# Antibody Fv designs against a Verrucomicrobiota ACT domain-containing protein

Target, an ACT domain-containing protein from Verrucomicrobiota: MRLKQISVFLENTPGHLEGVCKAVADAGVNLETITIAETKEYGIVRAVVDNPEKAAEALKSAGYFAKIVEVLAVEVDDKPGALLSILKKTSSAGLNIEYMYALTRPFRDKPVMAMSFKDIGAAEKLLSE

Starting Fv, with heavy (HC) and light (LC) chains each numbered sequentially: VH: QVQLVQSGAEVKKPGASVKVSCKASGYTDEPFTEHWVRQAPGQGLEWMGRIGFNRGDTKYAPRLQDRVTMTRDTSTSTVYMELSSLRSEDTAVYYCARLVFDEENPEKAEEYWGQGTTVTVSS VL: DVVMTQSPLSLPVTLGQPASISCKSSQSLLDDYGHNHLNWFQQRPGQSPRRLIYKASNRDSGVPDRFSGSGSGTDFTLKISRVEAEDVGVYYCMQSDDEPWTFGQGTRLEIK

This is the structural model for those sequences.
Amino acid sequence: MRLKQISVFLENTPGHLEGVCKAVADAGVNLETITIAETKEYGIVRAVVDNPEKAAEALKSAGYFAKIVEVLAVEVDDKPGALLSILKKTSSAGLNIEYMYALTRPFRDKPVMAMSFKDIGAAEKLLSE
Amino acid sequence: QVQLVQSGAEVKKPGASVKVSCKASGYTDEPFTEHWVRQAPGQGLEWMGRIGFNRGDTKYAPRLQDRVTMTRDTSTSTVYMELSSLRSEDTAVYYCARLVFDEENPEKAEEYWGQGTTVTVSS
Amino acid sequence: DVVMTQSPLSLPVTLGQPASISCKSSQSLLDDYGHNHLNWFQQRPGQSPRRLIYKASNRDSGVPDRFSGSGSGTDFTLKISRVEAEDVGVYYCMQSDDEPWTFGQGTRLEIK
């Protein structure tokens, strides 16, 4: 299943994360999942929201670099080795996961991971079998 | 690929200002930081400052911060570096360099350089 | 400002022989994520600088594997395993750990 993610690129300057959250909140958009990847030079906020187009527009109007990208929502059995089994499958097919993170709300029965691929179509086909 | 094209050579008198442009040849949907570096004749490289991709944030080398201004025109993918109150020691080749960031590989920015702009300050 | 010191400043090398350039910083370039923010640039005669190495040891795209970077903290080395004629130019180390970014004085590599 494909999922729209907002990626917001932040320079490592104080107040930028607060400003991102304010812009999204002022637009009336709900943050469902958020994670941050940082380097010394900059960070990337990755967010799943209830209205990604509205959130992206609000962020751009507030002066942030934001884009919408697609990731896969992948169900993982809540058992030892379940994620490893998925990783072996994608690795054997030569499909590299660029990054991943857990989704927080809609999938209480099983863990659900957001996974990014360079070839999302090939990854989607592989994992839907 | 991104190619950076800088404006042409300038000859200026002491006390004047110079404004050098740096334009990408293609459109990119990726965030970038632009750095300006200068090289006096026969000398090494000196970092002048940078302009970022959020809200036009800038940082300048302390030696230059009273005289350098960087601005960005996102509609043309062009950055301008302006140096005021020129002195003979500002005679140099001025380079723009862009670090283009990739969400899928955040630990590595792709680096592109302009061809350089010669600024000569003489009476 | 972080002071970057290169040695040697002049490096005559016979074609096909190795070359080694040292760079020392006045403070550690190691960040909290375990990366050294030390870069190596090549400037061929009449050309713009080109990044060879980022984060002390990573070759940039299209850089031949005869170039390698090593070191950590304050001491860094660029090595060319077999110098070729196209390697003539000036080599700079640059720290990107603290602003202002600063360069070493440059090392002029020449074929003797």

All structures and binding effects described here were predicted by computation, and none was measured.

## The HC loops around target F9 and the LC at target K40

The first design swapped F to K at HC position 53 and P to Y at HC position 106, and was predicted to bind more weakly than the start. In CDR-H2, F53 had rested against target F9, L10 and E11, while the backbone of CDR-H3 P106 had hydrogen-bonded to target Y42. The variant could not be placed reliably on the target, leaving the cause unclear.

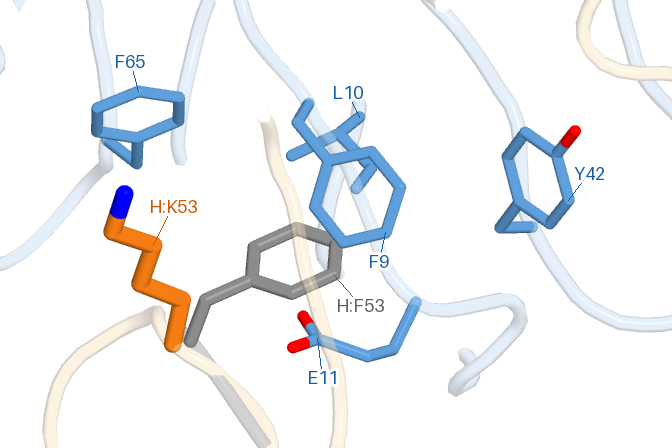
F to K at HC position 53 near target F9, L10 and E11, with the old side chain gray, the new one orange and target residues blue. These views use one predicted model apiece and draw its polar contacts as dashes; some don't hold up in repeat predictions, and the text doesn't count them.

Swapping P to T at HC position 31 and F to L at HC position 53 also gave a predicted loss. The CDR-H1 proline had sat against the aromatic rings of target F9 and F65. Threonine is more polar and restrains a loop less, but no dependable structure emerged to show either swap's effect.

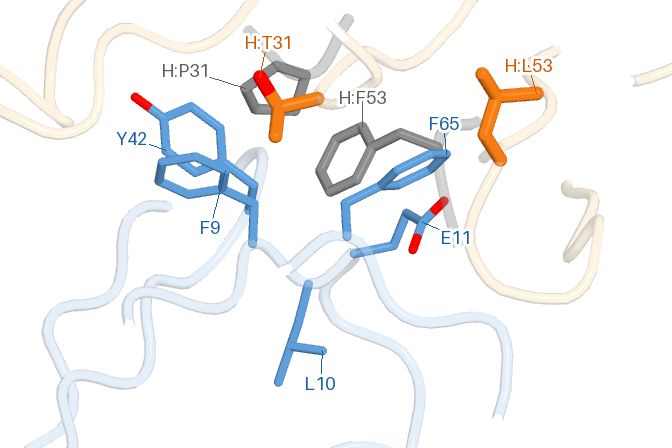
F to L at HC position 53 and P to T at HC position 31, near target F9, E11 and F65.

D to E at HC position 29, with D to Q at LC position 97, was predicted to be tolerated, and the start remained the current lead. Either acid at HC 29 only grazed the target. In CDR-L3, glutamine gave up the salt bridge to target K40 but kept the packing and backbone hydrogen bond, suggesting that this charge was dispensable.

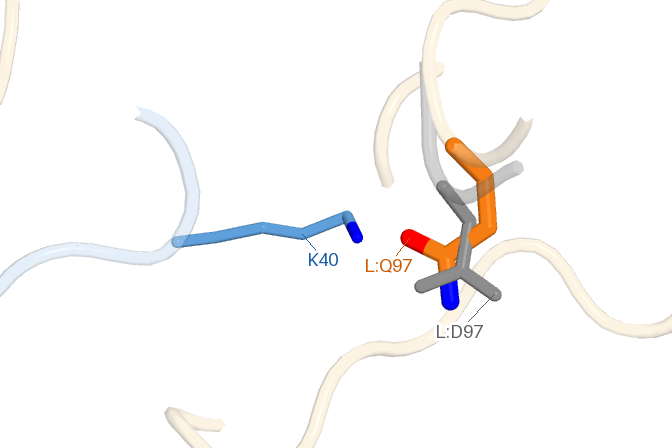
D to Q at LC position 97, beside target K40.

N to W at HC position 105 and D to Q at LC position 31 were together predicted to diminish binding. The tryptophan merely brushed target Y42, from a position that had lacked steady contact. LC Q31 packed against target K40 while LC D97 ceased to, and HC E103 lost contact with target Q5 and I44. The cost may have come from disturbing these neighbours.

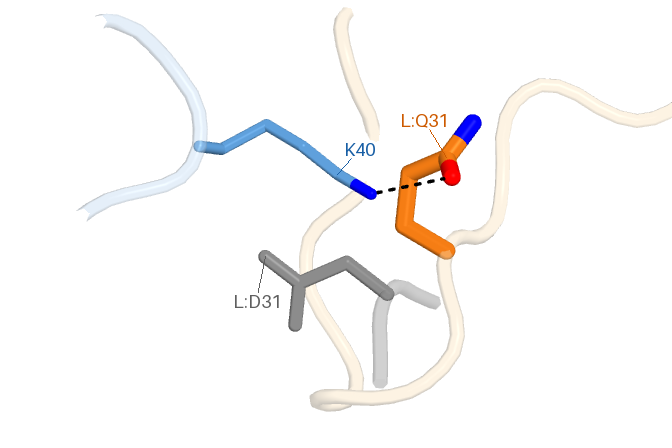
D to Q at LC position 31, beside target K40.

A large predicted loss followed P to N at HC position 31 with G to R at HC position 52. The proline's ring had met target F9 and F65, and the glycine had lain just within reach of target E11. Arginine might have been too bulky there, though the modelled complex was too uncertain to tell.

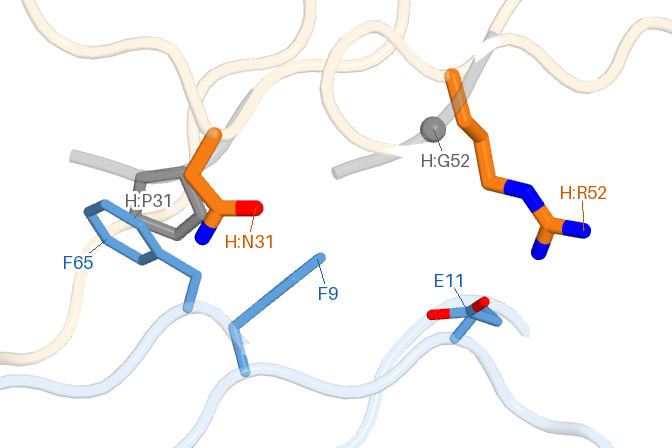
P to N at HC position 31 and G to R at HC position 52, with target F9, E11 and F65.

F to I at HC position 53, on its own, was predicted to boost binding greatly, and this design became the current lead. Isoleucine kept the packing against target F9 and the backbone hydrogen bond to target E11, and traded packing with target L10 and E11 for Y42. HC R50 also gained a salt bridge to target E11. The smaller, branched hydrophobe plausibly let the surrounding loop settle more closely.

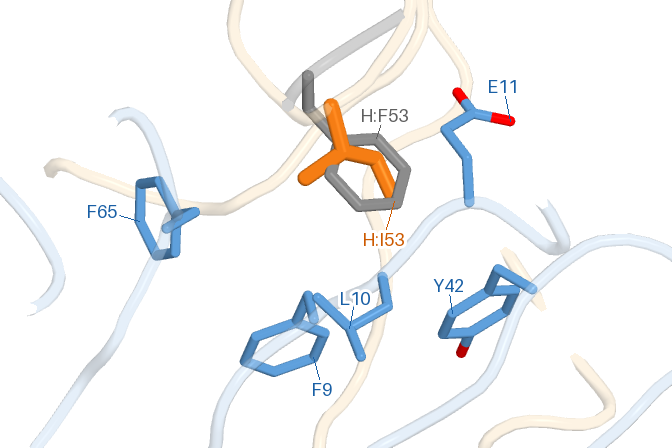
F to I at HC position 53, among target F9, L10, E11 and Y42.

## CDR-H1 at target F65 and K67

On that background, P to I at HC position 31 was predicted to be severely damaging. Isoleucine still met target F9 but moved from target F65 to K67. The salt bridges from HC E30 to target K67 and from HC R50 to target E11 disappeared, as did the hydrogen bond from HC N54 to the target F9 backbone. Hydrophobicity apparently could not replace proline's shape and rigidity.

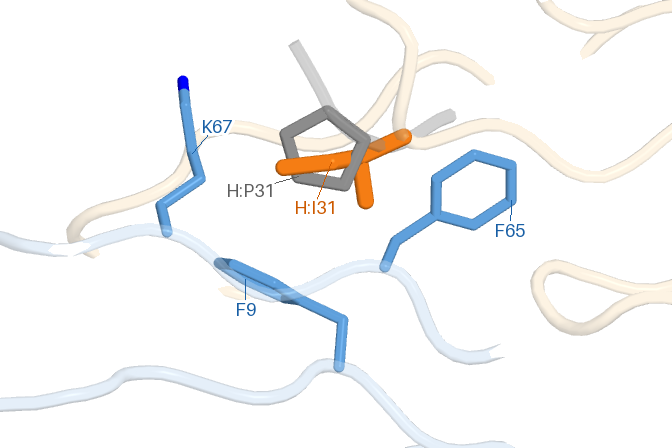
P to I at HC position 31, with target F9, F65 and K67.

A design with P to W at HC position 31 was predicted to bind more weakly than the current lead. Tryptophan spread beyond target F9 and F65 to S7, V8, I44 and K67, and hydrogen-bonded to the F65 backbone. However, the same HC E30 and R50 salt bridges were lost, and the wider footprint seemingly did not repay the disruption.

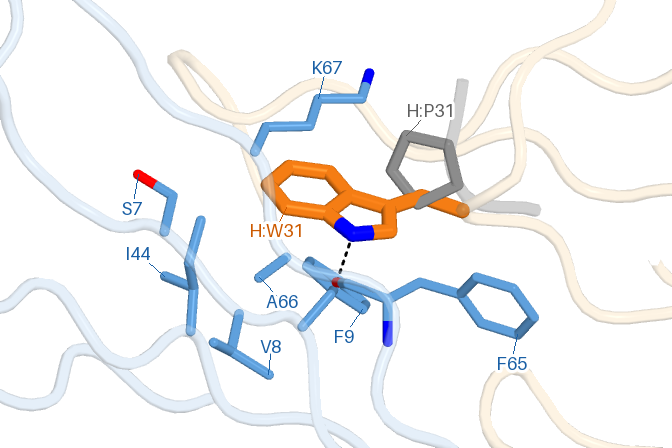
P to W at HC position 31, with target S7, F9, I44, F65 and K67.

## CDR-H3 along the target's strands

E to Q at HC position 103, paired with E to A at HC position 107, brought a predicted loss. HC E103 had formed a salt bridge with target R46 and hydrogen bonds with target Q5, S7 and Y99. Of those side-chain bonds, neutral glutamine kept only the one to S7. Alanine exchanged packing against target T39 for a backbone hydrogen bond to target Y42. The weakened polar network was a plausible cause, although the swaps were not separated.

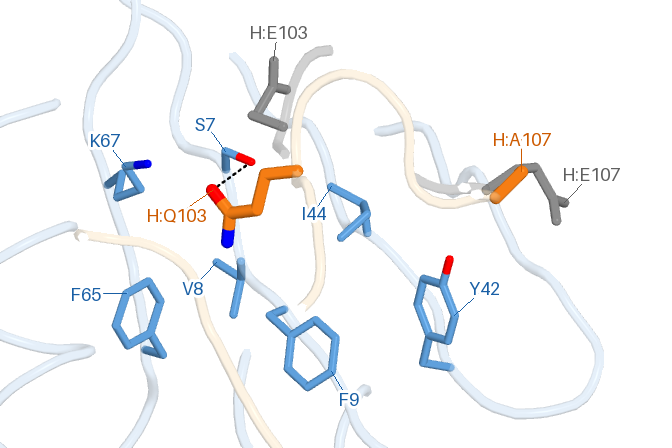
E to Q at HC position 103 and E to A at HC position 107, with target S7, Y42, I44 and K67.

Combining P to L at HC position 31 with F to G at HC position 101 was predicted to diminish binding sharply. This removed both the proline lying against target F9 and F65 and the phenyl ring lying against target Y42. Glycine may also have loosened CDR-H3, but there was no trustworthy model of the bound variant.

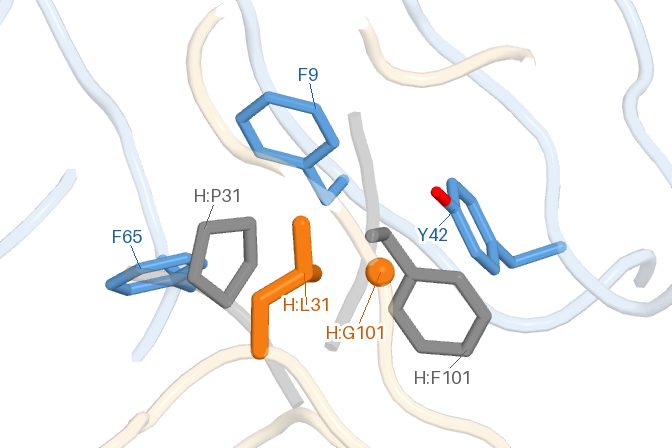
P to L at HC position 31 and F to G at HC position 101, with target F9, Y42 and F65.

With E to Y at HC position 30 and P to Q at HC position 106, the Fv was predicted to bind far more weakly. Tyrosine forfeited the salt bridge to target K67 and only skimmed target F65. In the current lead, HC P106 had contacted target T39, Y42 and I44, whereas glutamine kept only I44 and lost the backbone hydrogen bond to Y42. Either loss could have mattered.

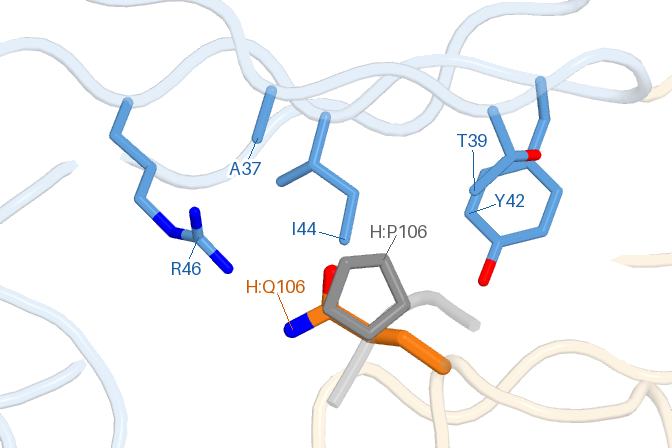
P to Q at HC position 106, with target T39, Y42 and I44.

The single swap of E to R at HC position 103 was predicted to be highly damaging. The glutamate's bonds to target Q5, S7, R46 and Y99 all vanished. Arginine still leaned on target F9 but brought a positive charge close to target K67, so this basic patch probably repelled it.

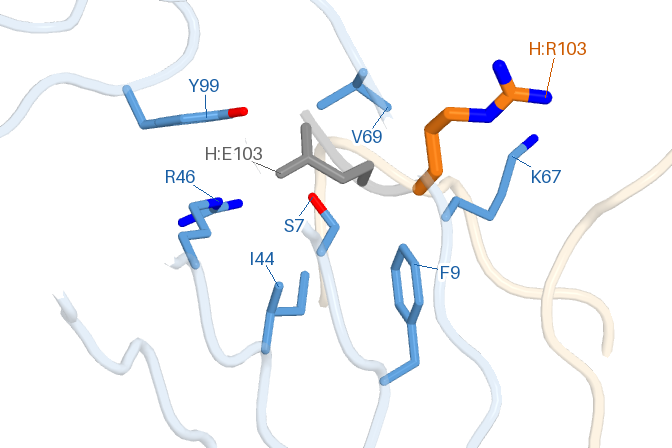
E to R at HC position 103, with target F9, R46, K67 and Y99.

E to Y at HC position 103 gave a predicted loss as well, though a smaller one. Tyrosine lay along target S7, F9, F65, A66 and K67 and hydrogen-bonded to the A66 backbone, but abandoned the glutamate's polar network. Aromatic packing appeared to be only a partial substitute for a well-placed acid.

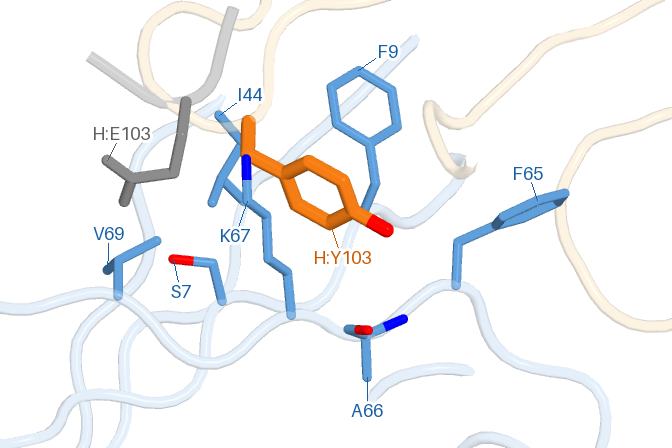
E to Y at HC position 103, with target S7, F9, F65, A66 and K67.

## The HC loops near target E11, Y42 and K118

D to T at HC position 57 and P to I at HC position 106 were jointly predicted to be advantageous, and both entered the current lead. The CDR-H2 aspartate had hydrogen-bonded to target H16 but sat near the like charge of target E11; threonine hydrogen-bonded to E11 instead. Isoleucine preserved the proline's contacts and extended them to target A37, E38 and G43. Relieved repulsion, broader packing or both could explain the result.

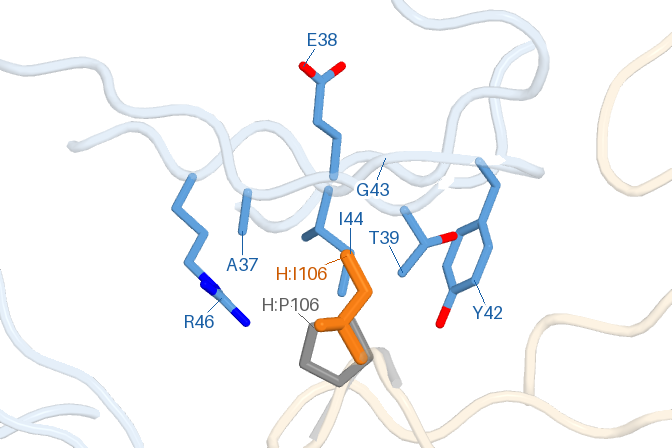
P to I at HC position 106, with target A37, E38, T39, Y42, G43 and I44.

E to N at HC position 104, with A to V at HC position 109, left predicted binding essentially unchanged, and the design was not carried forward. Asparagine stayed against target E98 and replaced a salt bridge to target K118 with a hydrogen bond to target S116, perhaps an even trade. Valine made glancing contact with target Y42, where alanine had made no lasting contact.

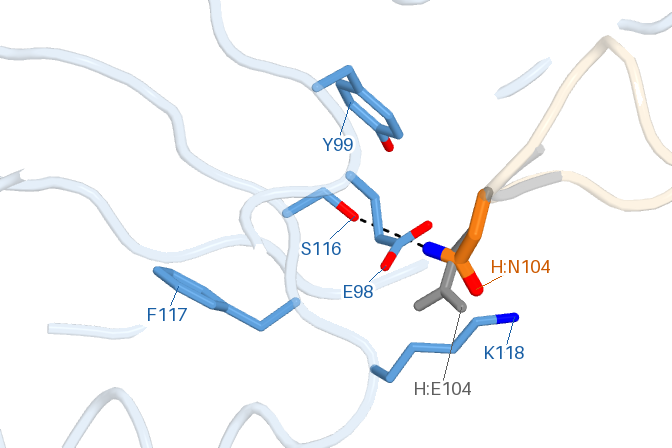
E to N at HC position 104, with target E98, S116 and K118.

D to H at HC position 102, again with A to V at HC position 109, produced a predicted gain, and this design became the current lead. Both positions remained at the fringe: histidine lightly touched target F9 and I44, where aspartate had brushed target Y42, I44 and K118, and valine grazed Y42. Elsewhere, HC I53 shifted from target Y42 to F65, and HC N54 gained a hydrogen bond to target E11. The swapped residues' own contacts did not explain the gain, and neither swap was tested alone.

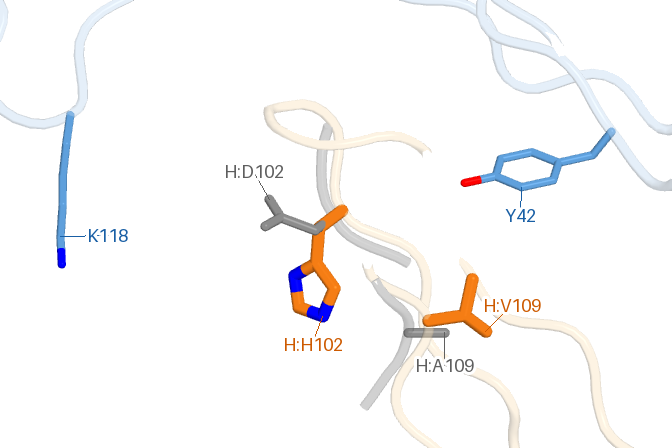
D to H at HC position 102 and A to V at HC position 109, with target Y42 and K118.

## The whole interface

The best design overall carried HC I53, T57, H102, I106 and V109, and was predicted to bind far more tightly than the start, with a confidently modelled interface.

Its sequence: VH: QVQLVQSGAEVKKPGASVKVSCKASGYTDEPFTEHWVRQAPGQGLEWMGRIGINRGTTKYAPRLQDRVTMTRDTSTSTVYMELSSLRSEDTAVYYCARLVFHEENIEKVEEYWGQGTTVTVSS VL: DVVMTQSPLSLPVTLGQPASISCKSSQSLLDDYGHNHLNWFQQRPGQSPRRLIYKASNRDSGVPDRFSGSGSGTDFTLKISRVEAEDVGVYYCMQSDDEPWTFGQGTRLEIK

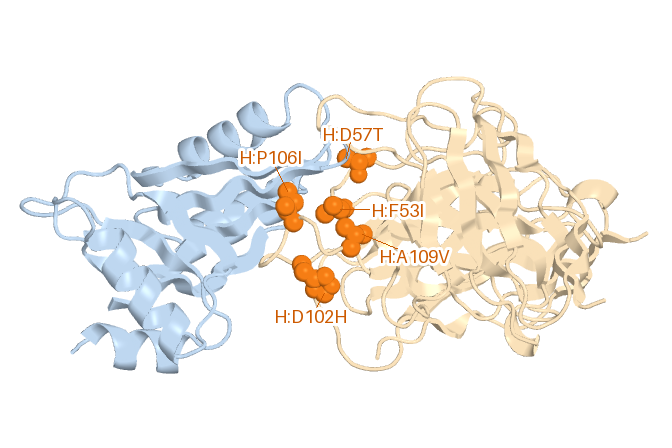
The final complex, with the target pale blue, the binder pale orange and side chains that differ from the start as orange spheres.

The predictions favoured compact hydrophobic residues against target F9 and F65, namely proline at HC 31 and isoleucine at HC 53. Around target Y42, the best design used an aromatic ring at HC 101 and a branched aliphatic side chain at HC 106. The latter arrived together with a small, neutral hydrogen-bond donor at HC 57, facing target E11.

Among polar positions, the predictions most clearly favoured glutamate at HC 103, for target R46, Q5, S7 and Y99. Glutamate at HC 30 paired with target K67, though its contribution was not isolated. HC N54 and R55 bonded to the target backbone, and LC Y33, H37 and D97 held target E38, E41 and K40. The charges at LC 97 and HC 104 appeared replaceable.

The predictions argued against replacing HC P31 or putting a basic or aromatic residue at HC 103. Paired swaps also cast doubt on bulk at HC 52, glycine at HC 101 and polar residues at HC 106. Large side chains that added contact while displacing existing salt bridges and hydrogen bonds were disfavoured.